# Side-chain swaps in an antibody against a coiled-coil protein

The target is a coiled coil domain-containing protein from a Gemmatimonadales bacterium: MDEEHRKAYQDRFKARIAEWEAKLEGLSARARRAEADLRIKLQAEESELRKKLDDARARLKELQAASEDGWEDIRTGAEKMWGDLREAWDRTSRKAQGEDDPPTPGSNPGG

The starting antibody Fv, with heavy chain (HC) and light chain (LC) each numbered sequentially: VH: QVQLVESGAEVKKPGSSVKVSCKASGGTFSFYAFSWVRQAPGRGLEWMGRFDSILGTANYAQNFPGRVTITADKSTSTVYMELRSLTSDDTAVYYCARGWDDSDLEVWGQGTMVTVSS VL: AIRMTQSPSTLSASVGDRVTITCRASQTIFYLDAWYQQKPGKAPKLLIYDEDRLYSGVPSRFSGSGSGTEFTLTISSLQPDDFATYYCQQDDYSDPWTFGQGTRLEIK

This is the structural model for those sequences.
Amino acid sequence: MDEEHRKAYQDRFKARIAEWEAKLEGLSARARRAEADLRIKLQAEESELRKKLDDARARLKELQAASEDGWEDIRTGAEKMWGDLREAWDRTSRKAQGEDDPPTPGSNPGG
Amino acid sequence: QVQLVESGAEVKKPGSSVKVSCKASGGTFSFYAFSWVRQAPGRGLEWMGRFDSILGTANYAQNFPGRVTITADKSTSTVYMELRSLTSDDTAVYYCARGWDDSDLEVWGQGTMVTVSS
Amino acid sequence: AIRMTQSPSTLSASVGDRVTITCRASQTIFYLDAWYQQKPGKAPKLLIYDEDRLYSGVPSRFSGSGSGTEFTLTISSLQPDDFATYYCQQDDYSDPWTFGQGTRLEIK
């Protein structure tokens, strides 16, 4: 794997971090507007997700500093971390299930 | 069980517009991104753009210059794709699909056939 | 944008065969984002994401691998349900996403 390929991976990695930062900010806004019980649950999940994103930032620094010999091992751990982040996001989504449906007698969620 | 149900088939004249809907059910609409992908008869897949529900923003493929608008109605868990200035080259099945991010599309609608003919 | 070229365009094989479908990028990419399976008249289904991770419910006879410019989908022992068209996909952070043109896997 050449220098150009490693650079492309790092640039993609940066873009993924930025995307997830935006998703977590959106989650923060959603949690602040939720009912008290749901808000507590979402805030706990948000905290765990932010820890995982901090780990992603640390792994990016490791990738940028790595020698050719060590780079692939760091990359492999980083991909596992991304998988763990996606799983945590899905868990958070399940805890928020039903939030999009308005609670009314005439409730008509449009489909 | 997340399901995506699209609106019915349409026949359109050149120069007109079409708006296809995609209703999500069985999951949390506001945590995911929704893409539109089309497929001309006998041809491959072509990504058109996406709407990110958590961010409330849309992004578009560059090969539809100014012709595509993707919107959503959170209260009905529905995403819409409008394609303007239709030509016969726009005859295709239009799929909506849900993904976690830009990398993959895990849940797909059934597809909407749009036929553009004079 | 990065162009993805699949080979072969059509593959004829028998049940029980080991088959390999190749996707080549026009320039070096880190990894292939996904493989999809599509049957006639149906929407595509996600098989593999992040190069080699099986999507939920996908049989273990499917595997993905590759690096640089060449990526492969392998079916270790072909089953009747596997006759379909397969598409690769990558996302290079540029618009648009790029799909391969497809490989049609037919019964011999």

All structures and binding effects here are computed, and none has been tested experimentally.

1. Is HC L55I/S103Y a neutral change for binding? Prediction: no, it's beneficial. In CDR-H2, the branched isoleucine keeps leucine's contact with target A22 and adds K23. In CDR-H3, serine only grazes target R12, whereas tyrosine lies against R16. Aromatic rings pair well with arginine's flat charged group, so extra packing plausibly helps, though neither swap is tested alone. This mutant becomes the incumbent, the design that subsequent swaps build on.

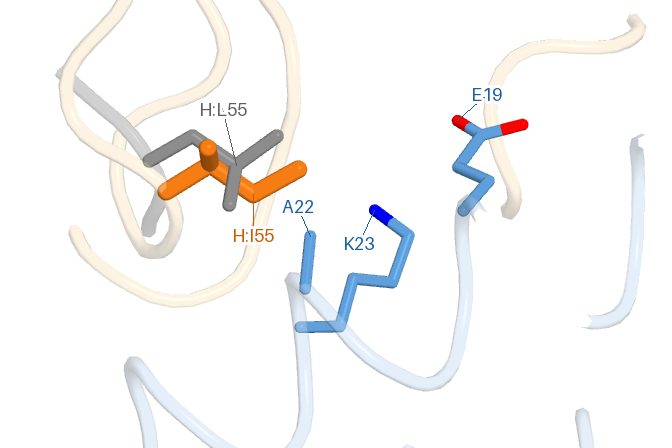
HC L55I beside target E19, A22 and K23, with the old side chain gray, the new one orange and target residues blue. The close-ups each come from a single predicted structure, whose polar contacts are dashed; the text counts only contacts that most of the models share.

2. What is the expected effect of HC I54V with LC Y31I/D91E? Prediction: much weaker binding. HC I54, in CDR-H2, covers target K23, G26, L27 and W89, but the shorter valine retains only K23. In CDR-L1, position 31 trades target R12 for Y9, and CDR-L3 residue 91 loses its backbone hydrogen bond to R12. The antibody also repositions, probably reflecting a looser hold at both patches.

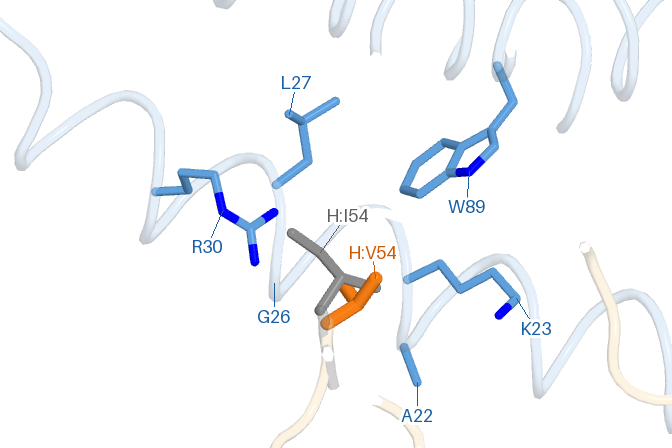
HC I54V with target A22, K23, G26, L27, R30 and W89.

3. Relative to the incumbent, would HC I54F with LC T28S raise or lower binding? Prediction: lower it, by a lot. Phenylalanine keeps isoleucine's partners and adds target R30, while the CDR-L1 serine gives up threonine's packing against target H5. CDR-H3 contacts also rearrange. The ring may fit the helical surface poorly despite touching more of it, but the LC swap could share the blame.

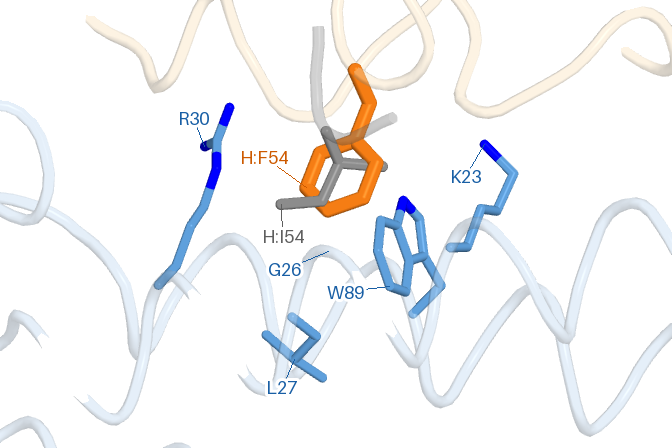
HC I54F with target K23, G26, L27, R30 and W89.

4. Does HC S30K with LC D50Q damage binding? Prediction: it does, severely. The CDR-H1 lysine puts a positive charge beside target R30, which serine merely brushed. In CDR-L2, neutral glutamine loses aspartate's salt bridge to target R86. Adding repulsion while removing attraction probably suits this arginine-rich surface badly.

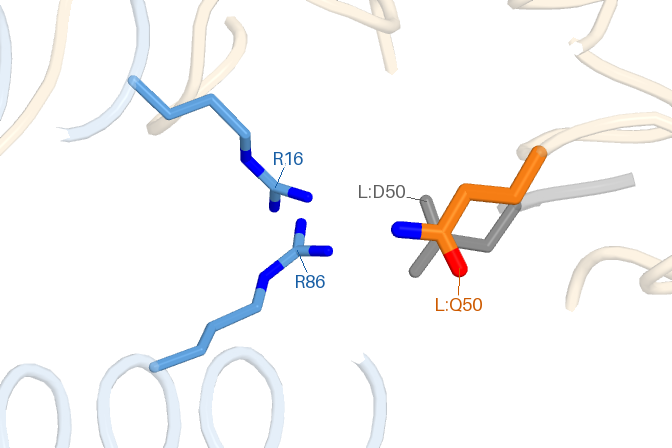
LC D50Q with target R16 and R86.

5. True or false: HC T28Y/I54F/Y103F makes a weaker binder. Prediction: true, far weaker. In the incumbent, CDR-H1's T28 hydrogen-bonds to the backbone of target S93, I54 sits against the L27/W89 patch, and Y103 meets R16. The mutant has no reliably modelled binding position, so its contacts cannot be read. Extra bulk at 28 and 54 is a possible cause.

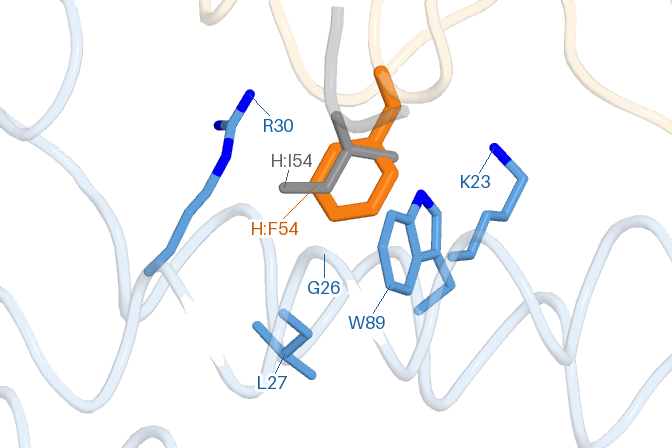
HC I54F with target K23, G26, L27, R30 and W89.

6. Does HC G26Y with LC Y93N leave binding unchanged? Prediction: yes, roughly. The CDR-H1 glycine only skims the target, and tyrosine finds no lasting partner there. In CDR-L3, asparagine keeps target A15 but lets go of R12 and R16, while HC Y103 picks up R12. The LC Y93 ring appears dispensable, but the incumbent stays.

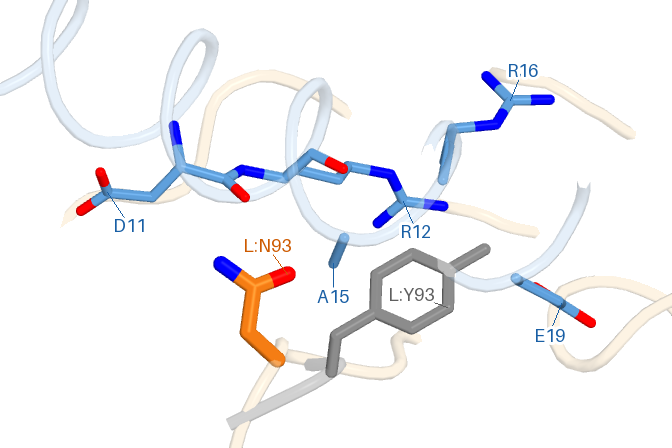
LC Y93N with target D11, R12, A15, R16 and E19.

7. Is HC S30Y/F31Y with LC F30Y neutral for binding? Prediction: no, it's highly detrimental. HC F31, in CDR-H1, nestles among target L27, W89, T92, S93 and A96, while LC F30, in CDR-L1, meets M1, Y9, W71 and R75. Each gains a hydroxyl, and the peripheral HC S30 becomes much bulkier. No dependable complex emerges. Crowding or burial of a polar group could be responsible.

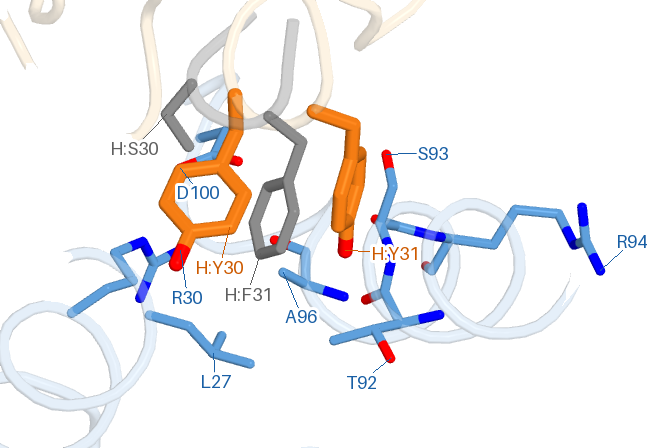
HC S30Y/F31Y overlaid on the incumbent's pose, with target L27, R30, T92, S93, R94, A96 and D100.

8. What should HC W100Y with LC R53K do to binding? Prediction: enhance it. The CDR-H3 tyrosine preserves tryptophan's packing against target R86 and D90, adds a hydrogen bond to D90, and makes another through its backbone to K23. CDR-L2 residue 53 goes from grazing target E79 to no stable contact. A smaller ring with a well-placed hydroxyl is the likelier explanation, although the swaps are not separated. Both join the incumbent.

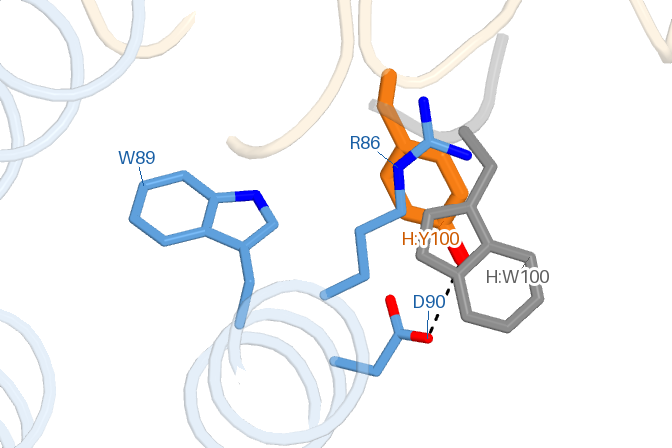
HC W100Y with target R86, W89 and D90.

9. Would HC A58T with LC Y31F/D33L raise or lower binding? Prediction: lower it sharply. LC Y31 hydrogen-bonds to target R12 and R16, whereas phenylalanine lacks the hydroxyl and settles against Y9. Also in CDR-L1, leucine removes D33's salt bridge to R12. HC residue 58, in CDR-H2, has no regular target contact either way. Losing these polar partners for the arginines may hurt in this particular arrangement.

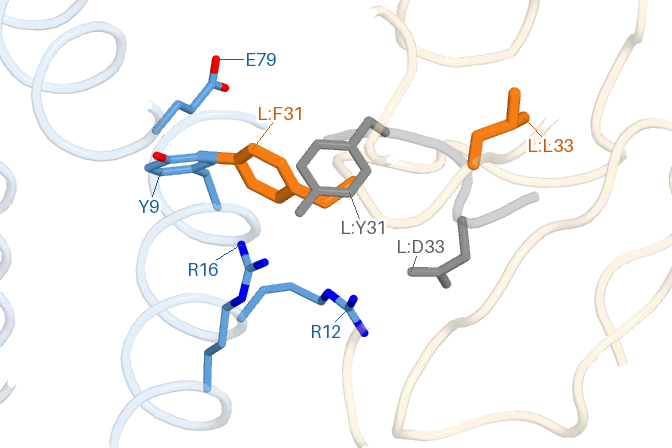
LC Y31F/D33L with target Y9, R12, R16 and E79.

10. Does LC Y31F/L32S harm binding? Prediction: it doesn't; binding is about level. Phenylalanine again forfeits tyrosine's hydrogen bonds and now only brushes target R12, while neighboring residue 32 stays out of contact. The antibody settles differently, with HC Y103 hydrogen-bonding to target R86 and LC Y93 reaching R16. These gains may offset the losses, and the incumbent remains.

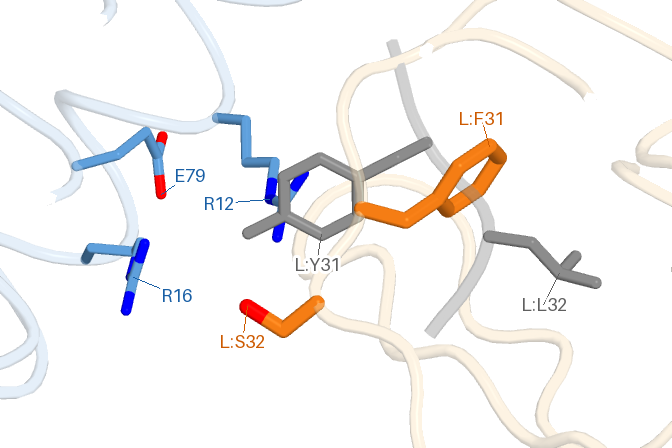
LC Y31F/L32S with target R12, R16 and E79.

11. True or false: HC F29W with LC D50T weakens binding. Prediction: false; it hardly moves. CDR-H1 residue 29 loses a backbone hydrogen bond to target D101, and the larger ring gains nothing. LC D50 only grazes target R86 in this incumbent, so threonine, which skims E79, has no salt bridge to break. Neither side chain seems to carry much load, and neither swap is kept.

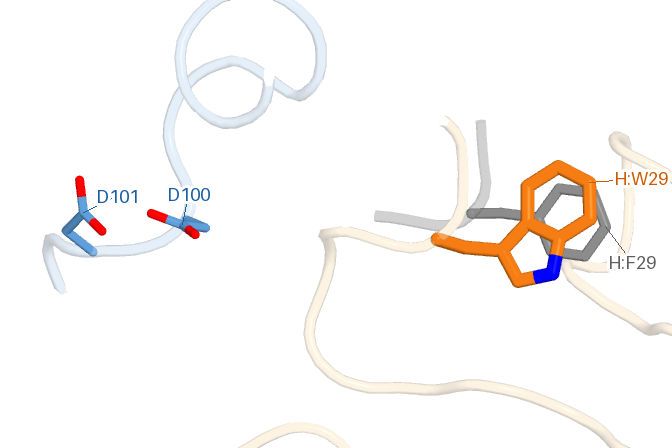
HC F29W with target D100 and D101.

12. Is binding unchanged by HC S30R with LC T28G? Prediction: no, it goes down. Arginine turns serine's hydrogen bond to target D100 into a salt bridge, but also presses against the like-charged target R30. Glycine loses LC T28's contacts with target E4 and H5, and nearby LC F30 slips off M1 and R75. Repulsion and a looser CDR-L1 plausibly outweigh the new bridge.

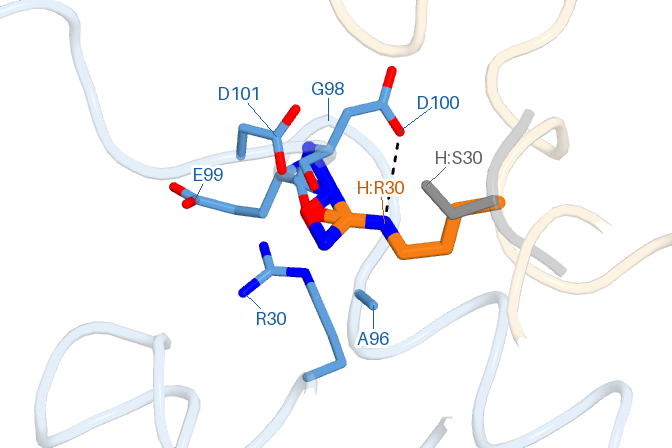
HC S30R with target R30, A96, G98, E99, D100 and D101.

13. Is LC Y31F/D33L/D52S a neutral change? Prediction: yes, about neutral, so the incumbent stands. The polar bonds from LC residues 31 and 33 vanish as in mutant 9, and CDR-L2 residue 52 remains out of contact. Here, however, the antibody reorients. LC F31 nestles among target Y9, R12, F13, R16, E79 and W82, and LC D92 takes over the R12 salt bridge. That suggests R12 can accept a different acidic partner.

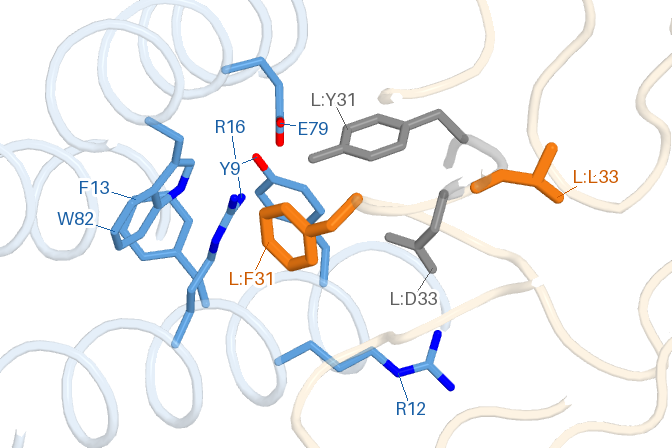
LC Y31F/D33L with the incumbent overlaid on the new pose, beside target Y9, R12, F13, R16, E79 and W82.

14. How is HC F31H with LC Y31Q expected to affect binding? Prediction: it diminishes greatly. Histidine puts a smaller, more polar ring where phenylalanine meets target L27 and W89. Glutamine removes the ring that lies against target R12 and hydrogen-bonds to R12 and R16. The complex cannot be modelled with confidence, perhaps because both aromatic footholds change together.

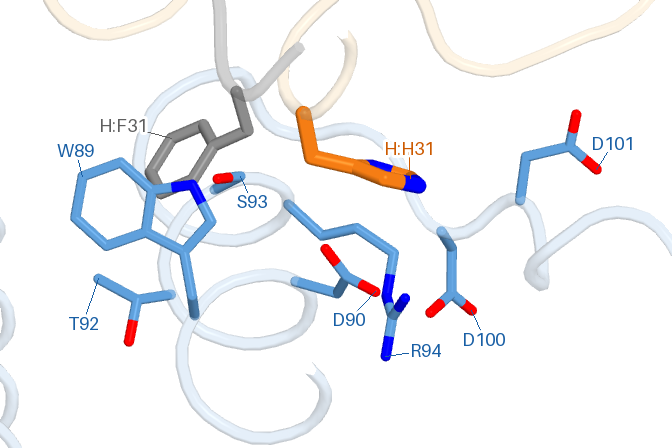
HC F31H with target W89, D90, T92, S93, R94, D100 and D101.

15. Would HC T28A with LC F30Y/Y31F raise or lower binding? Prediction: neither, to any real extent. Alanine rests against target S93, which threonine only skimmed. LC Y30 keeps target M1, Y9 and R75, losing W71 but hydrogen-bonding to R75, and LC F31 holds R12 through packing alone. The swaps are not kept, but tolerance of LC F30Y here points toward the HC swaps as mutant 7's problem.

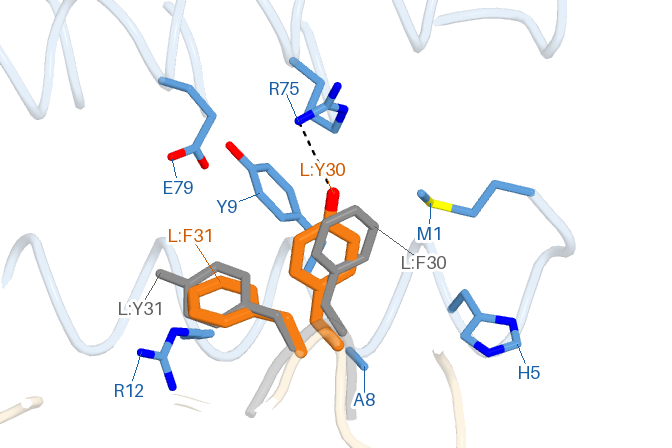
LC F30Y/Y31F with target M1, H5, A8, Y9, R12, R75 and E79.

16. Does HC F31H/I54Y damage binding? Prediction: it does, badly. The incumbent's F31 and I54 both touch target L27 and W89, forming a shared hydrophobic cluster. The swaps make one partner more polar and the other bulkier, and no trustworthy bound arrangement results. Disruption of that cluster is a reasonable inference, though neither swap can be singled out.

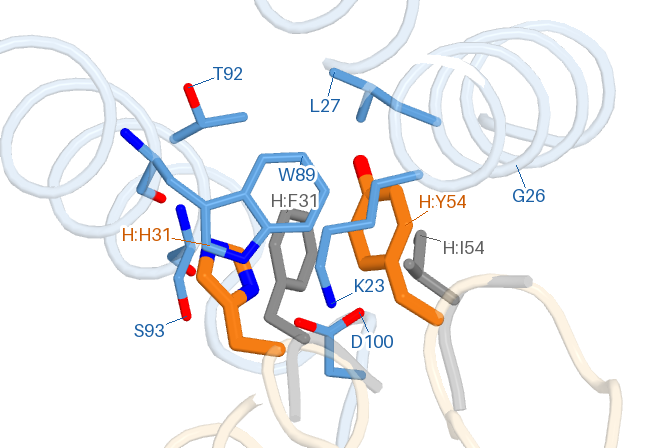
HC F31H/I54Y overlaid on the incumbent's pose, with target K23, G26, L27, W89, T92, S93 and D100.

17. True or false: HC Y32Q with LC Y31F/Y93S makes a weaker binder. Prediction: false, it makes a stronger one. CDR-H1 residue 32 loses its faint contact with target D90 and S93, and LC residue 93 releases A15. LC F31 stays against R12 without tyrosine's hydrogen bonds, while LC D91 gains a backbone hydrogen bond to R12. These mostly lost contacts don't readily explain the improvement. All three swaps enter the incumbent.

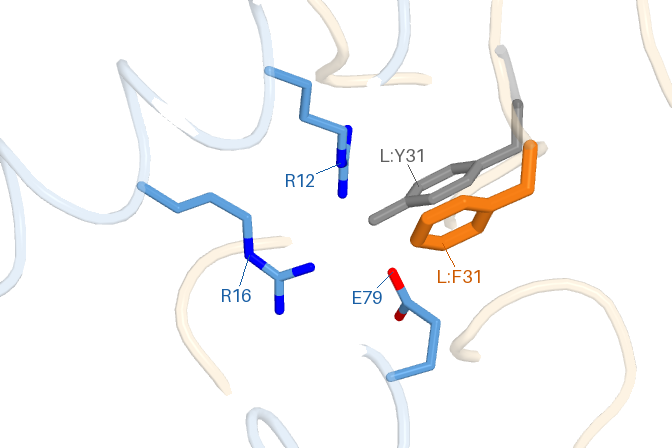
LC Y31F with target R12, R16 and E79.

18. Does LC L32S/P96S leave binding unchanged? Prediction: no, it falls. Neither original residue touches the target consistently, and afterward only S32 brushes target R16. Yet LC F30 loses target W71 and R75, and HC Y103 loses R16, even as LC F31 gains Y9 and R16. The leucine in CDR-L1 or the proline in CDR-L3 may help shape the loops. Since L32S is tolerated in mutant 10, proline is the stronger suspect.

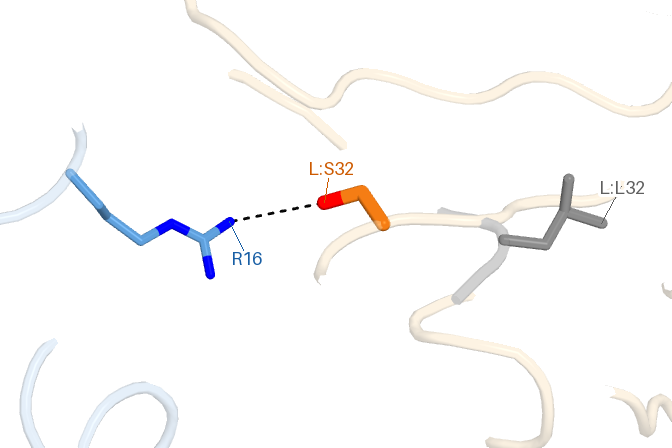
LC L32S with the incumbent overlaid on the new pose, beside target R16.

The best design overall is mutant 17, carrying HC Y32Q/L55I/W100Y/S103Y and LC Y31F/R53K/Y93S. It has a confidently modelled interface and is predicted to bind far better than the starting antibody.

Its sequence: VH: QVQLVESGAEVKKPGSSVKVSCKASGGTFSFQAFSWVRQAPGRGLEWMGRFDSIIGTANYAQNFPGRVTITADKSTSTVYMELRSLTSDDTAVYYCARGYDDYDLEVWGQGTMVTVSS VL: AIRMTQSPSTLSASVGDRVTITCRASQTIFFLDAWYQQKPGKAPKLLIYDEDKLYSGVPSRFSGSGSGTEFTLTISSLQPDDFATYYCQQDDSSDPWTFGQGTRLEIK

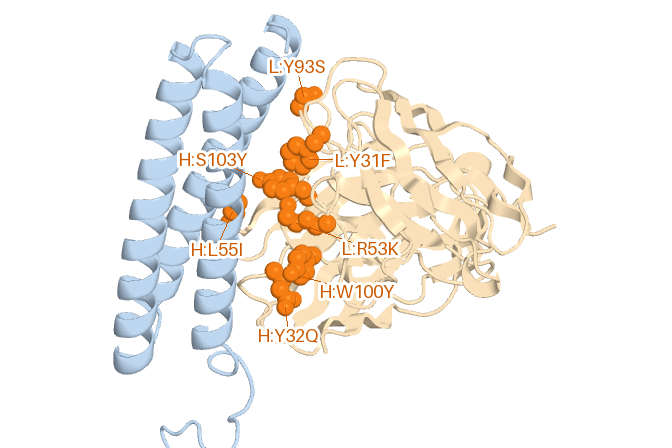
The final complex, with the target pale blue, the binder pale orange and side chains that differ from the start shown as orange spheres.

So what does this target want? The predictions favor hydrophobic side chains on its helical faces. HC F31 and I54 cover the patch around target L27 and W89, with HC I55 alongside at A22 and K23. Every mutant altering HC 31 or 54 fares far worse, albeit always with other swaps, so phenylalanine and isoleucine are the safest choices. LC F30 covers target M1, H5, Y9, W71 and R75, where tyrosine also appears acceptable, and LC T28 supports it at H5.

For the target's basic residues, the predictions favor rings and acids. LC F31 lies against R12, its former hydroxyl apparently optional, and HC Y103 against R16. Salt bridges run from LC D33 to R12, HC D52 to K23, and HC D102 to K23 and R86, while HC R50 pairs with the target's acidic E19. Tyrosine at HC 100 arrives in an improved mutant, although its contacts do not persist in the final model.

The predictions argue against positive charge at HC 30 near target R30, against shrinking LC T28, and against resizing HC 54 or adding polarity at HC 31. They also favor keeping LC P96, which may matter without touching the target.